The target is a helix-turn-helix protein from Lactobacillales: MTENGGARIDKQAARDRATDKSSQILLKIRQSKNLSQAQLAEISGRKQSYISRVESKQQNISLSTLEEIVGSVGGTLHMSIDL

The starting binder is a nanobody (VHH): EVQLVESGGGLVQAGGSLRLFCAASGFTVSNYDMAWLRQAPGKRREWVADILDDHLSIYADSVKDRFTISRDNAKNTVSLQMNSLKPEDTAIYFCARWEIAKDPSGNPVAGTYDYWGQGTQVTVSS

Predicted complex (target, then binder):
């Protein structure tokens, strides 16, 4: 656990938020395209068990892999930061 | 009670711009992923964009680089800026809230848009 004053970041909470976002993105693209987990796996070139684990928050996913999966069904991720 | 009310639609020439607004009541938009979907005559409702937080959104490839979803947490509204409009963008546009269904253990098992507005018509003429 790390401390950095009044803006403390809990590493587990950050991981949970990232895992939640990845799960939500896969669920949304599957619903938007009316796809099963198996169908999304086939289209994206992944195993169905991998899609299942990411959706159920049992597997982390890299940004590059997430972009590839979203792109395989005709979507685009947009991310920004404040500086 | 949850309500979503869309506004800002209208008639616009191809190449023009419109900004749609979605006023939410009965919940806080920052606690939910919010979306715009659209339905053209004779077609199925089509997903357009989702905003998951202030820095993460997803767009359908057909609208990327032309449409921008955003939210104003202080006003509890979601917006869709639509630029470079094409006749193919003609549709009723709906604001919707994404909700997750969870099993008894708290694991997500499905998602759905559980509340919708009545929609606002966008018509793009050539």
């Amino acid at each position: 656990m790390t401390e950095n004053g009044g803006a403390r970041i809990d590493k587990q909470a950050a991981r949970d938020r990232a895992t939640d976002k990845s799960s939500q993105i896969l669920l949304k693209i599957r619903q938007s395209k009316n796809l099963s987990q198996a169908q999304l796996a086939e289209i994206s070139g992944r195993k169905q068990s991998y899609i299942s684990r990411v959706e159920s928050k049992q597997q982390n996913i890299s940004l590059s892999t997430l972009e590839e999966i979203v792109g395989s069904v005709g979507g685009t991720l947009h991310m920004s930061i404040d500086l | 009670e949850v309500q979503l009310v869309e506004s800002g639609g209208g008639l616009v020439q191809a190449g023009g711009s419109l900004r749609l607004f979605c006023a939410a009541s009965g919940f806080t938009v920052s606690n939910y992923d919010m979306a715009w979907l659209r339905q053209a005559p004779g077609k199925r409702r089509e997903w357009v964009a989702d905003i998951l937080d202030d820095h993460l959104s997803i767009y359908a490839d057909s609208v990327k680089d032309r449409f921008t979803i955003s939210r104003d947490n202080a006003k509890n509204t979601v917006s869709l800026q639509m630029n470079s409009l094409k006749p193919e963008d003609t549709a009723i546009y709906f604001c919707a809230r994404w909700e997750i269904a969870k099993d008894p253990s708290g694991n997500p098992v499905a998602g759905t848009y559980d509340y919708w507005g009545q929609g606002t018509q966008v018509t793009v003429s050539s």

The site combines a helical face, including target Lys21, Ile25 and Lys28, with a strand and its flanking loops, target Gly74 to Asp82. The nanobody's CDR2 pairs with that strand and rests side chains on the helix. CDR1 and CDR3 also reach the helix, and framework residues touch both parts.

Numbering is sequential along each chain, not by an antibody scheme. Every swap is in the binder, and each mutant is built on and compared with the baseline, the best design so far. All structures and binding outcomes here are computed, not measured.

## Mutant 1

Binder Leu56 lies against target Lys21 and Met79, while binder Ser57 shares a backbone hydrogen bond with target His78. What does Leu56Asp + Ser57Gly do?

Predicted binding is much weaker, and no reliable complex emerges. Aspartate puts a charge where leucine supplied nonpolar packing, and glycine may loosen the paired strand; either could be responsible.

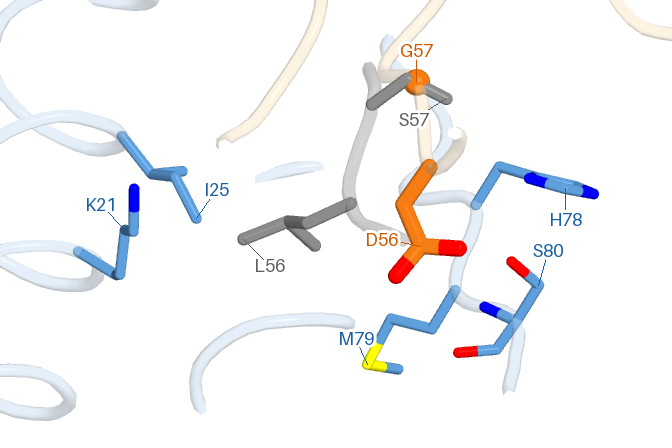
Leu56Asp + Ser57Gly is laid onto the baseline pose, with old side chains gray, new ones orange, and target Lys21, Ile25, His78, Met79 and Ser80 blue. These views use one predicted model apiece and draw its polar contacts as dashes; the text counts only contacts that most of the models share.

## Mutant 2

Binder Ser57 pairs with target His78, and Trp98 in CDR3 covers target Leu27, Lys28 and Gln31. How does Ser57Leu + Trp98Leu fare?

Predicted binding is sharply reduced. The binder cannot be placed with confidence. Leucine probably cannot cover the helix as the broad indole ring does, though the swap at 57 may also contribute.

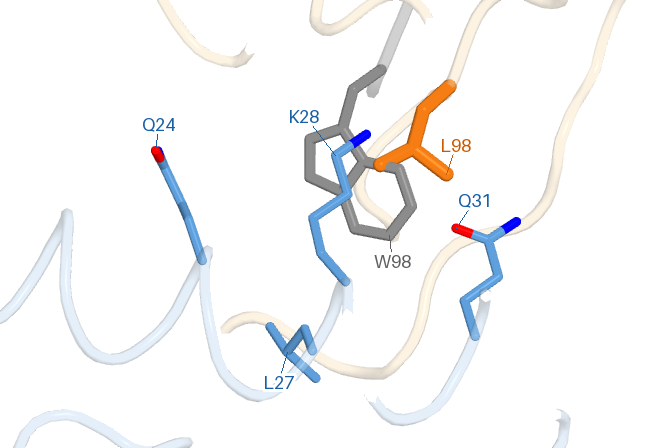
Trp98Leu is shown with target Gln24, Leu27, Lys28 and Gln31.

## Mutant 3

Val29 in CDR1 has no consistent target contact. Binder Tyr59 bonds backbone to backbone with target Thr76 and leans on target His78. What follows from Val29Phe + Tyr59Met?

Predicted binding is stronger, and this becomes the baseline. Met59 keeps the backbone bond but leaves target His78, while binder Asn107 and Pro108 gain contact with target Ser56. The binder may settle a little differently, but neither swap can be credited alone.

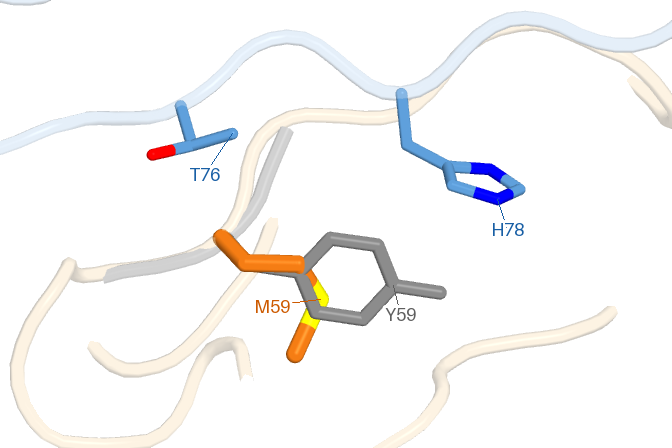
Tyr59Met is shown beside target Thr76 and His78.

## Mutant 4

Binder Met59 bonds to the backbone of target Thr76, and Asn107 in CDR3 touches target Ser56. What is the effect of Met59His + Asn107Asp?

Predicted binding is greatly reduced. His59 retains the backbone bond, but binder Asp107 and Pro108 both lose target Ser56. A loosened CDR3 could explain the drop, although histidine may carry its own cost.

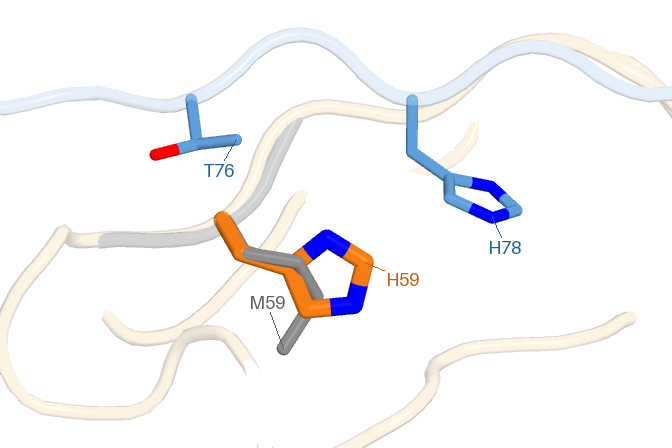
Met59His appears with target Thr76 and His78.

## Mutant 5

In CDR2, Asp50 forms a salt bridge with target Lys28, and Leu52 nestles among target Lys21, Ile25 and Lys28. What happens with Asp50Ala + Leu52Thr?

The result is far weaker predicted binding, with no dependable pose. Both new side chains are smaller, so the likely cost is lost helix packing together with the lost charge pair.

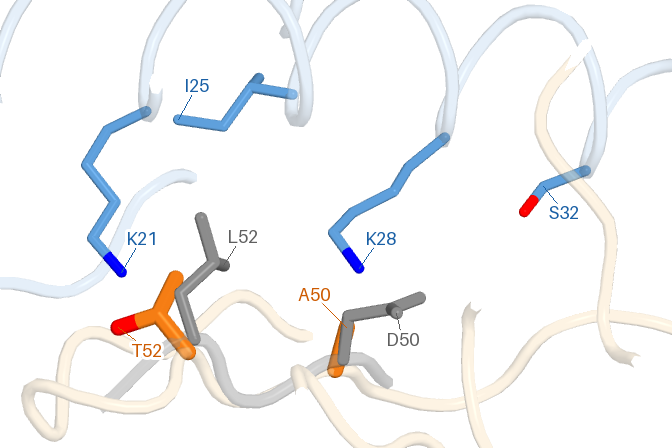
Asp50Ala + Leu52Thr is overlaid on the baseline pose near target Lys21, Ile25, Lys28 and Ser32.

## Mutant 6

Binder Leu52 meets target Lys21, Ile25 and Lys28, and binder Met59 pairs with target Thr76. Where does Leu52Ile + Met59Tyr land?

Predicted binding is weaker. Ile52 keeps target Ile25 and Lys28 but loses Lys21, while Tyr59 keeps the backbone bond and regains target His78. Isoleucine branches nearer the backbone and may fit the helix less well, or the loss of methionine may matter.

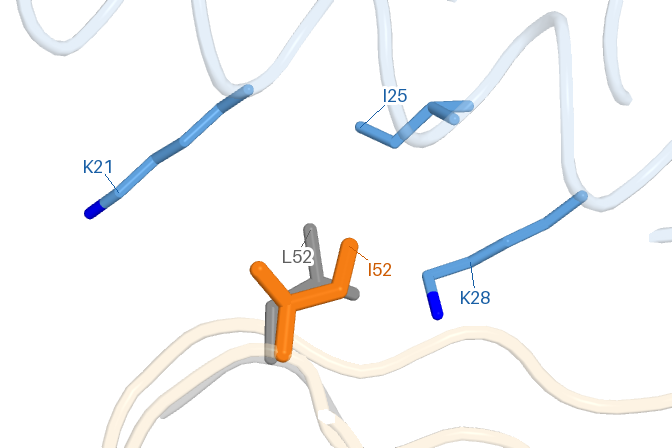
Leu52Ile is shown against target Lys21, Ile25 and Lys28.

## Mutant 7

Binder Ser57 and Met59 pair with target His78 and Thr76, and Thr112 in CDR3 grazes target Gln31. What comes of Ser57Thr + Met59Tyr + Thr112Ser?

Predicted binding is much reduced, and the pose is uncertain. Other designs dock with Tyr59, and position 112 is peripheral, so suspicion falls on Thr57, whose extra methyl group might crowd the strand.

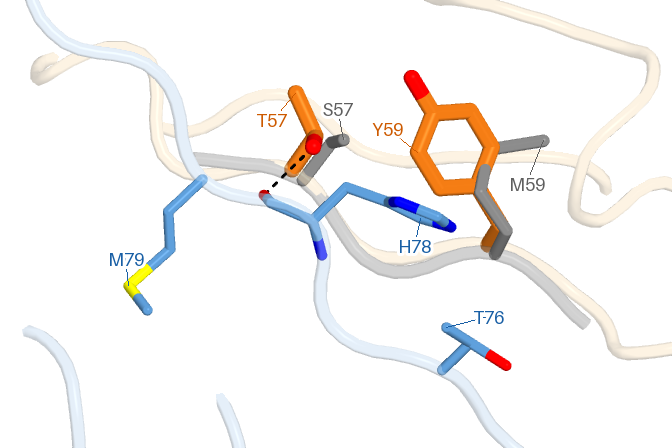
Ser57Thr + Met59Tyr appears beside target Thr76, His78 and Met79.

## Mutant 8

Binder Leu52 sits on target Lys21, Ile25 and Lys28. In CDR3, Gly106 and Ala110 only brush target Lys57 and Leu27, respectively. How does Leu52Gln + Gly106Ala + Ala110Leu compare?

It is far weaker in predicted binding and yields no trustworthy complex. A polar amide probably suits the patch around target Ile25 poorly, and the larger CDR3 residues could also distort their loop.

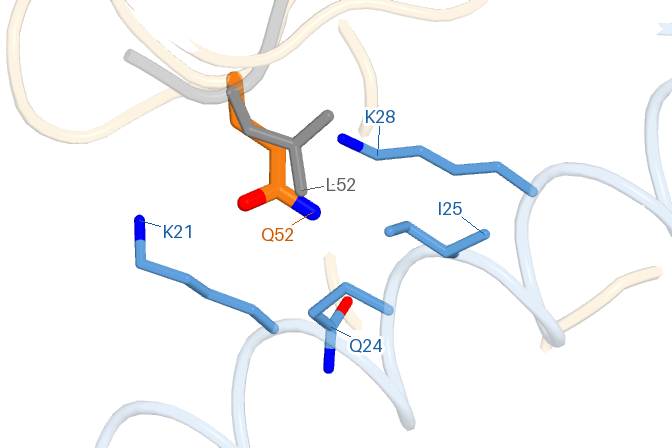
Leu52Gln is drawn with target Lys21, Gln24, Ile25 and Lys28.

## Mutant 9

Asp53 in CDR2 makes a salt bridge with target Lys21, while binder Thr112 skims target Gln31. What does Asp53Glu + Thr112His bring?

Predicted binding is heavily reduced, leaving no clear pose. Glutamate keeps the charge, but its extra length may misplace it. An effect of His112 cannot be excluded.

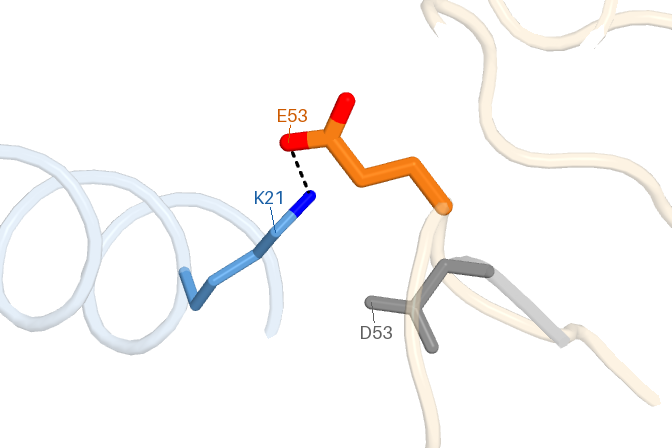
Asp53Glu is shown with target Lys21.

## Mutant 10

Binder Asp50 pairs its charge with target Lys28, and Asp114 in CDR3 has no lasting target contact. What results from Asp50Tyr + Asp114Thr?

Predicted binding is improved, and both swaps join the baseline. Tyr50 lies against target Lys28 and Ser32 and hydrogen-bonds to that lysine's backbone. Binder Ile100 reaches target Leu27, and binder Val109 gains a backbone hydrogen bond with target Arg30. Binder Leu52, Trp98 and Asn107 lose their packing against target Ile25, Gln31 and Ser56, respectively.

An aromatic ring along the lysine may more than repay the salt bridge, though the swap at 114 could also help by reshaping CDR3.

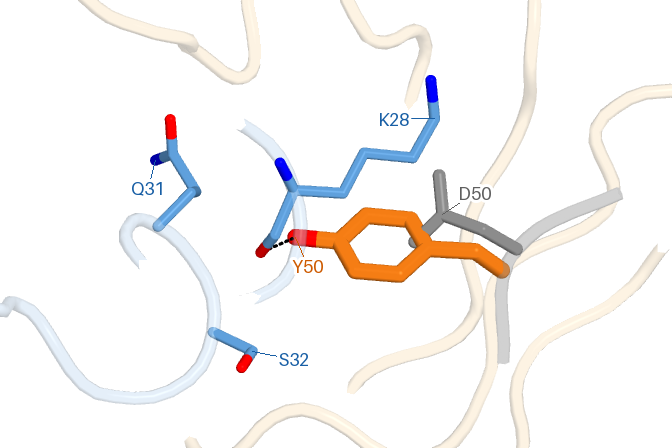
Asp50Tyr appears with target Lys28, Gln31 and Ser32.

## Mutant 11

In CDR2, Asp54 just reaches target Ser80, and Ile58 sits among target Ile25, Lys28 and Leu77. How does Asp54Asn + Ile58Thr turn out?

Predicted binding is much weaker, with no convincing placement. Ile58 spans the target's helix and strand, and the smaller, polar threonine probably fills that nonpolar space poorly.

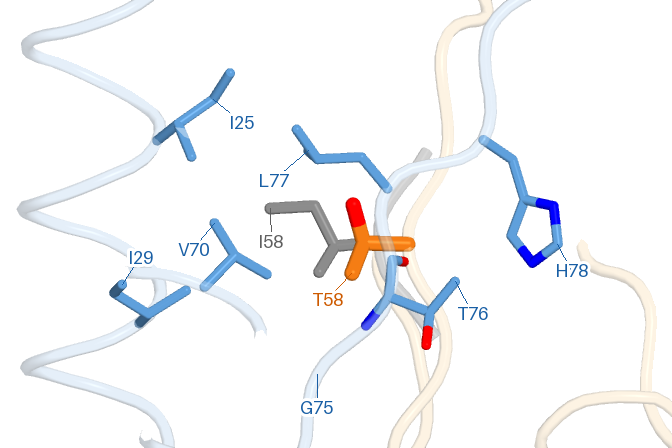
Ile58Thr is set on the baseline pose among target residues including Ile25, Ile29, Val70 and Leu77.

## Mutant 12

Binder Tyr50 contacts target Lys28 and Ser32, and binder Ile58 contacts target Ile25, Lys28 and Leu77. What about Tyr50Lys + Ile58Thr?

Again predicted binding is greatly reduced and the pose unresolved. Lys50 may repel target Lys28. Sharing Thr58 with the previous mutant also points to that swap, though it is never tested alone.

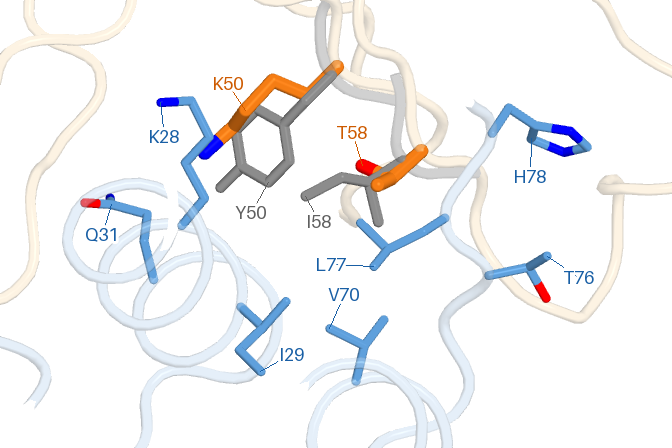
Tyr50Lys + Ile58Thr is laid onto the baseline pose near target Lys28, Ile29, Gln31 and Leu77.

## Mutant 13

Binder Tyr50 and Leu52 both touch target Lys28, the tyrosine also reaching target Ser32, and binder Met59 now meets target His78 as well as Thr76. What does Tyr50Asp + Leu52Ile + Met59Tyr do?

Predicted binding is reduced. Asp50 restores the salt bridge, Ile52 adds target Ile25, and Tyr59 keeps methionine's partners. CDR3 gains contacts with target Gln24, Gln31 and Ser32, though binder Ile100 leaves target Leu27. These contacts do not readily explain the decline; losing the ring at 50 is one possibility.

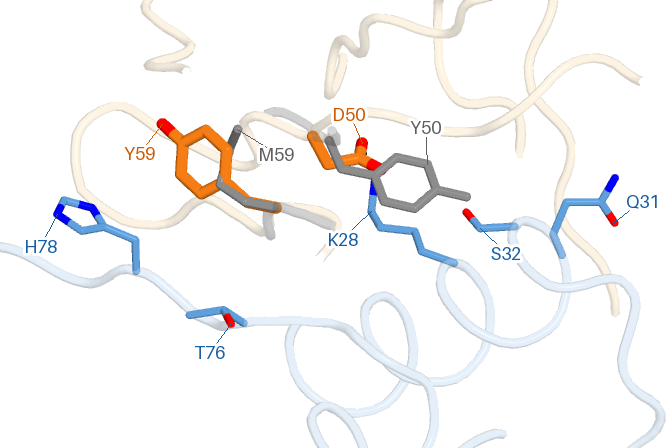
Tyr50Asp + Met59Tyr is shown with target Lys28, Gln31, Ser32, Thr76 and His78.

## Mutant 14

His55 in CDR2 hydrogen-bonds to target Ser80 and Asp82, while Ile100 and Pro108 in CDR3 rest on target Leu27. How does His55Phe + Ile100Gln + Pro108Thr fare?

Predicted binding is far weaker. Phe55 keeps the backbone bond to target Ser80, but its side chain offers only packing. Gln100 trades target Leu27 for a hydrogen bond to target Gln24, Thr108 stays on that leucine, and binder Tyr50 loses target Ser32. The missing histidine hydrogen bonds are a plausible cause, though not an isolated one.

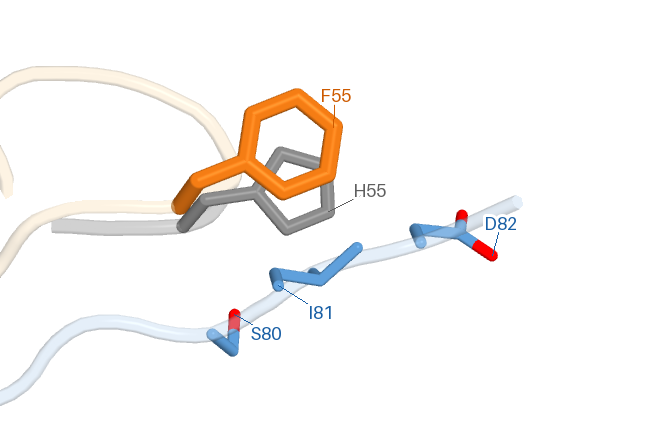
His55Phe is drawn beside target Ser80, Ile81 and Asp82.

## Mutant 15

Binder Asp54 grazes target Ser80. In CDR3, Thr112 brushes target Gln31 and Tyr113 presses against it. What follows from Asp54Leu + Thr112Phe + Tyr113Leu?

Predicted binding is stronger, and all three swaps enter the baseline. Leu54 and Phe112 make only glancing contact, and Leu113 makes no steady one. Elsewhere, binder Trp47 gains target Gly75, binder Leu52 regains target Ile25, and binder Tyr50 exchanges packing for a hydrogen bond with target Ser32. Binder Ile58 and Ile100 lose target Leu77 and Leu27, respectively. The benefit seems indirect, and the contacts leave its cause unclear.

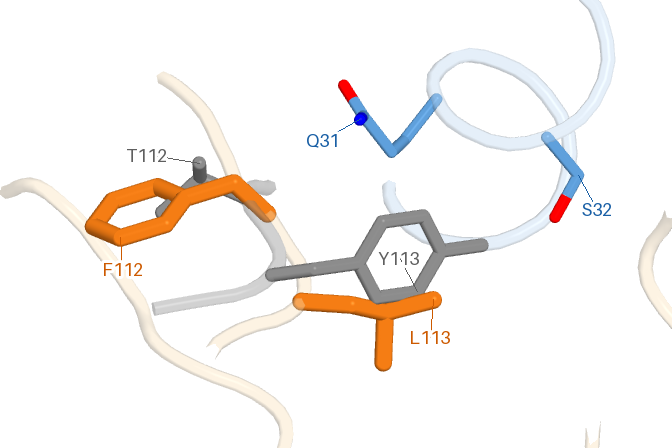
Thr112Phe + Tyr113Leu appears with target Gln31 and Ser32.

## Mutant 16

In CDR3, Asn107 lightly touches target Ser56, and Pro108 lies against target Lys57. What is the effect of Asn107His + Pro108Arg?

Predicted binding is essentially unchanged, so the baseline stays. His107 has no stable partner. Arg108 forms a salt bridge with target Asp20, hydrogen-bonds to its backbone and to target Ser23, and lies along target Gln24, Leu27 and Lys57. Repulsion from that lysine and the cost of ordering a flexible side chain may cancel the gains.

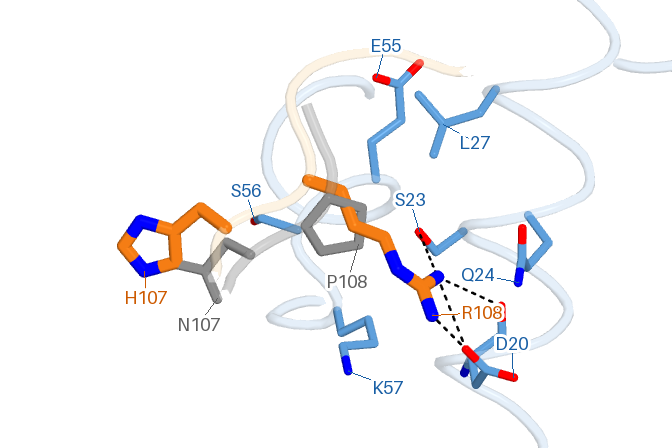
Asn107His + Pro108Arg is shown among target residues including Asp20, Ser23, Ser56 and Lys57.

## The best design

Mutant 15 is the overall best, with far stronger predicted binding than the start and a confidently modelled interface. It carries Val29Phe + Asp50Tyr + Asp54Leu + Tyr59Met + Thr112Phe + Tyr113Leu + Asp114Thr.

Its sequence is: EVQLVESGGGLVQAGGSLRLFCAASGFTFSNYDMAWLRQAPGKRREWVAYILDLHLSIMADSVKDRFTISRDNAKNTVSLQMNSLKPEDTAIYFCARWEIAKDPSGNPVAGFLTYWGQGTQVTVSS

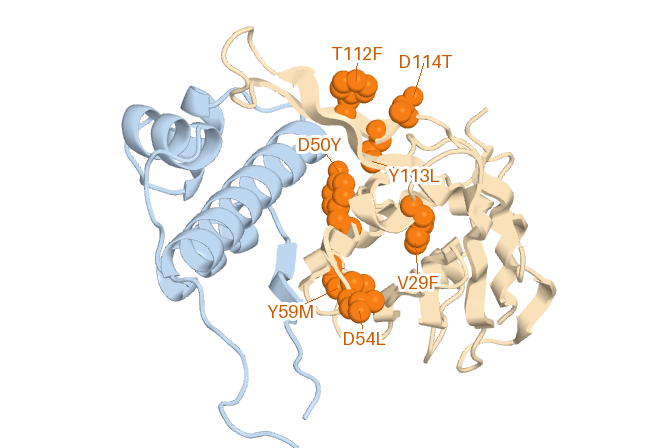
The whole final complex shows the target in pale blue and the binder in pale orange, with side chains that differ from the start as orange spheres.

The predictions favor a binder whose positions 55, 57, 59 and 61 pair backbone to backbone with target Ser80, His78, Thr76 and Gly74. The best design puts hydrogen-bonding histidine at 55, small serine at 57, methionine at 59 and aspartate at 61.

Against the helix, they favor nonpolar binder Leu52, Leu56 and Ile58 around target Lys21, Ile25 and Lys28, with aromatic binder Tyr50 and Trp98 also meeting target Lys28. Binder Asp33 and Asp53 supply opposite charges for target Lys28 and Lys21.

Because the swaps come in groups, each positional preference is an inference. The predictions argue against polar residues at binder 52, 56 and 58, replacing Ser57, shrinking Trp98, lengthening Asp53, removing hydrogen-bonding groups at 55, and placing lysine at 50. Peripheral binder positions such as 54 and 112 to 114 can accept quite different side chains, while extra contacts at 108 need not improve predicted binding.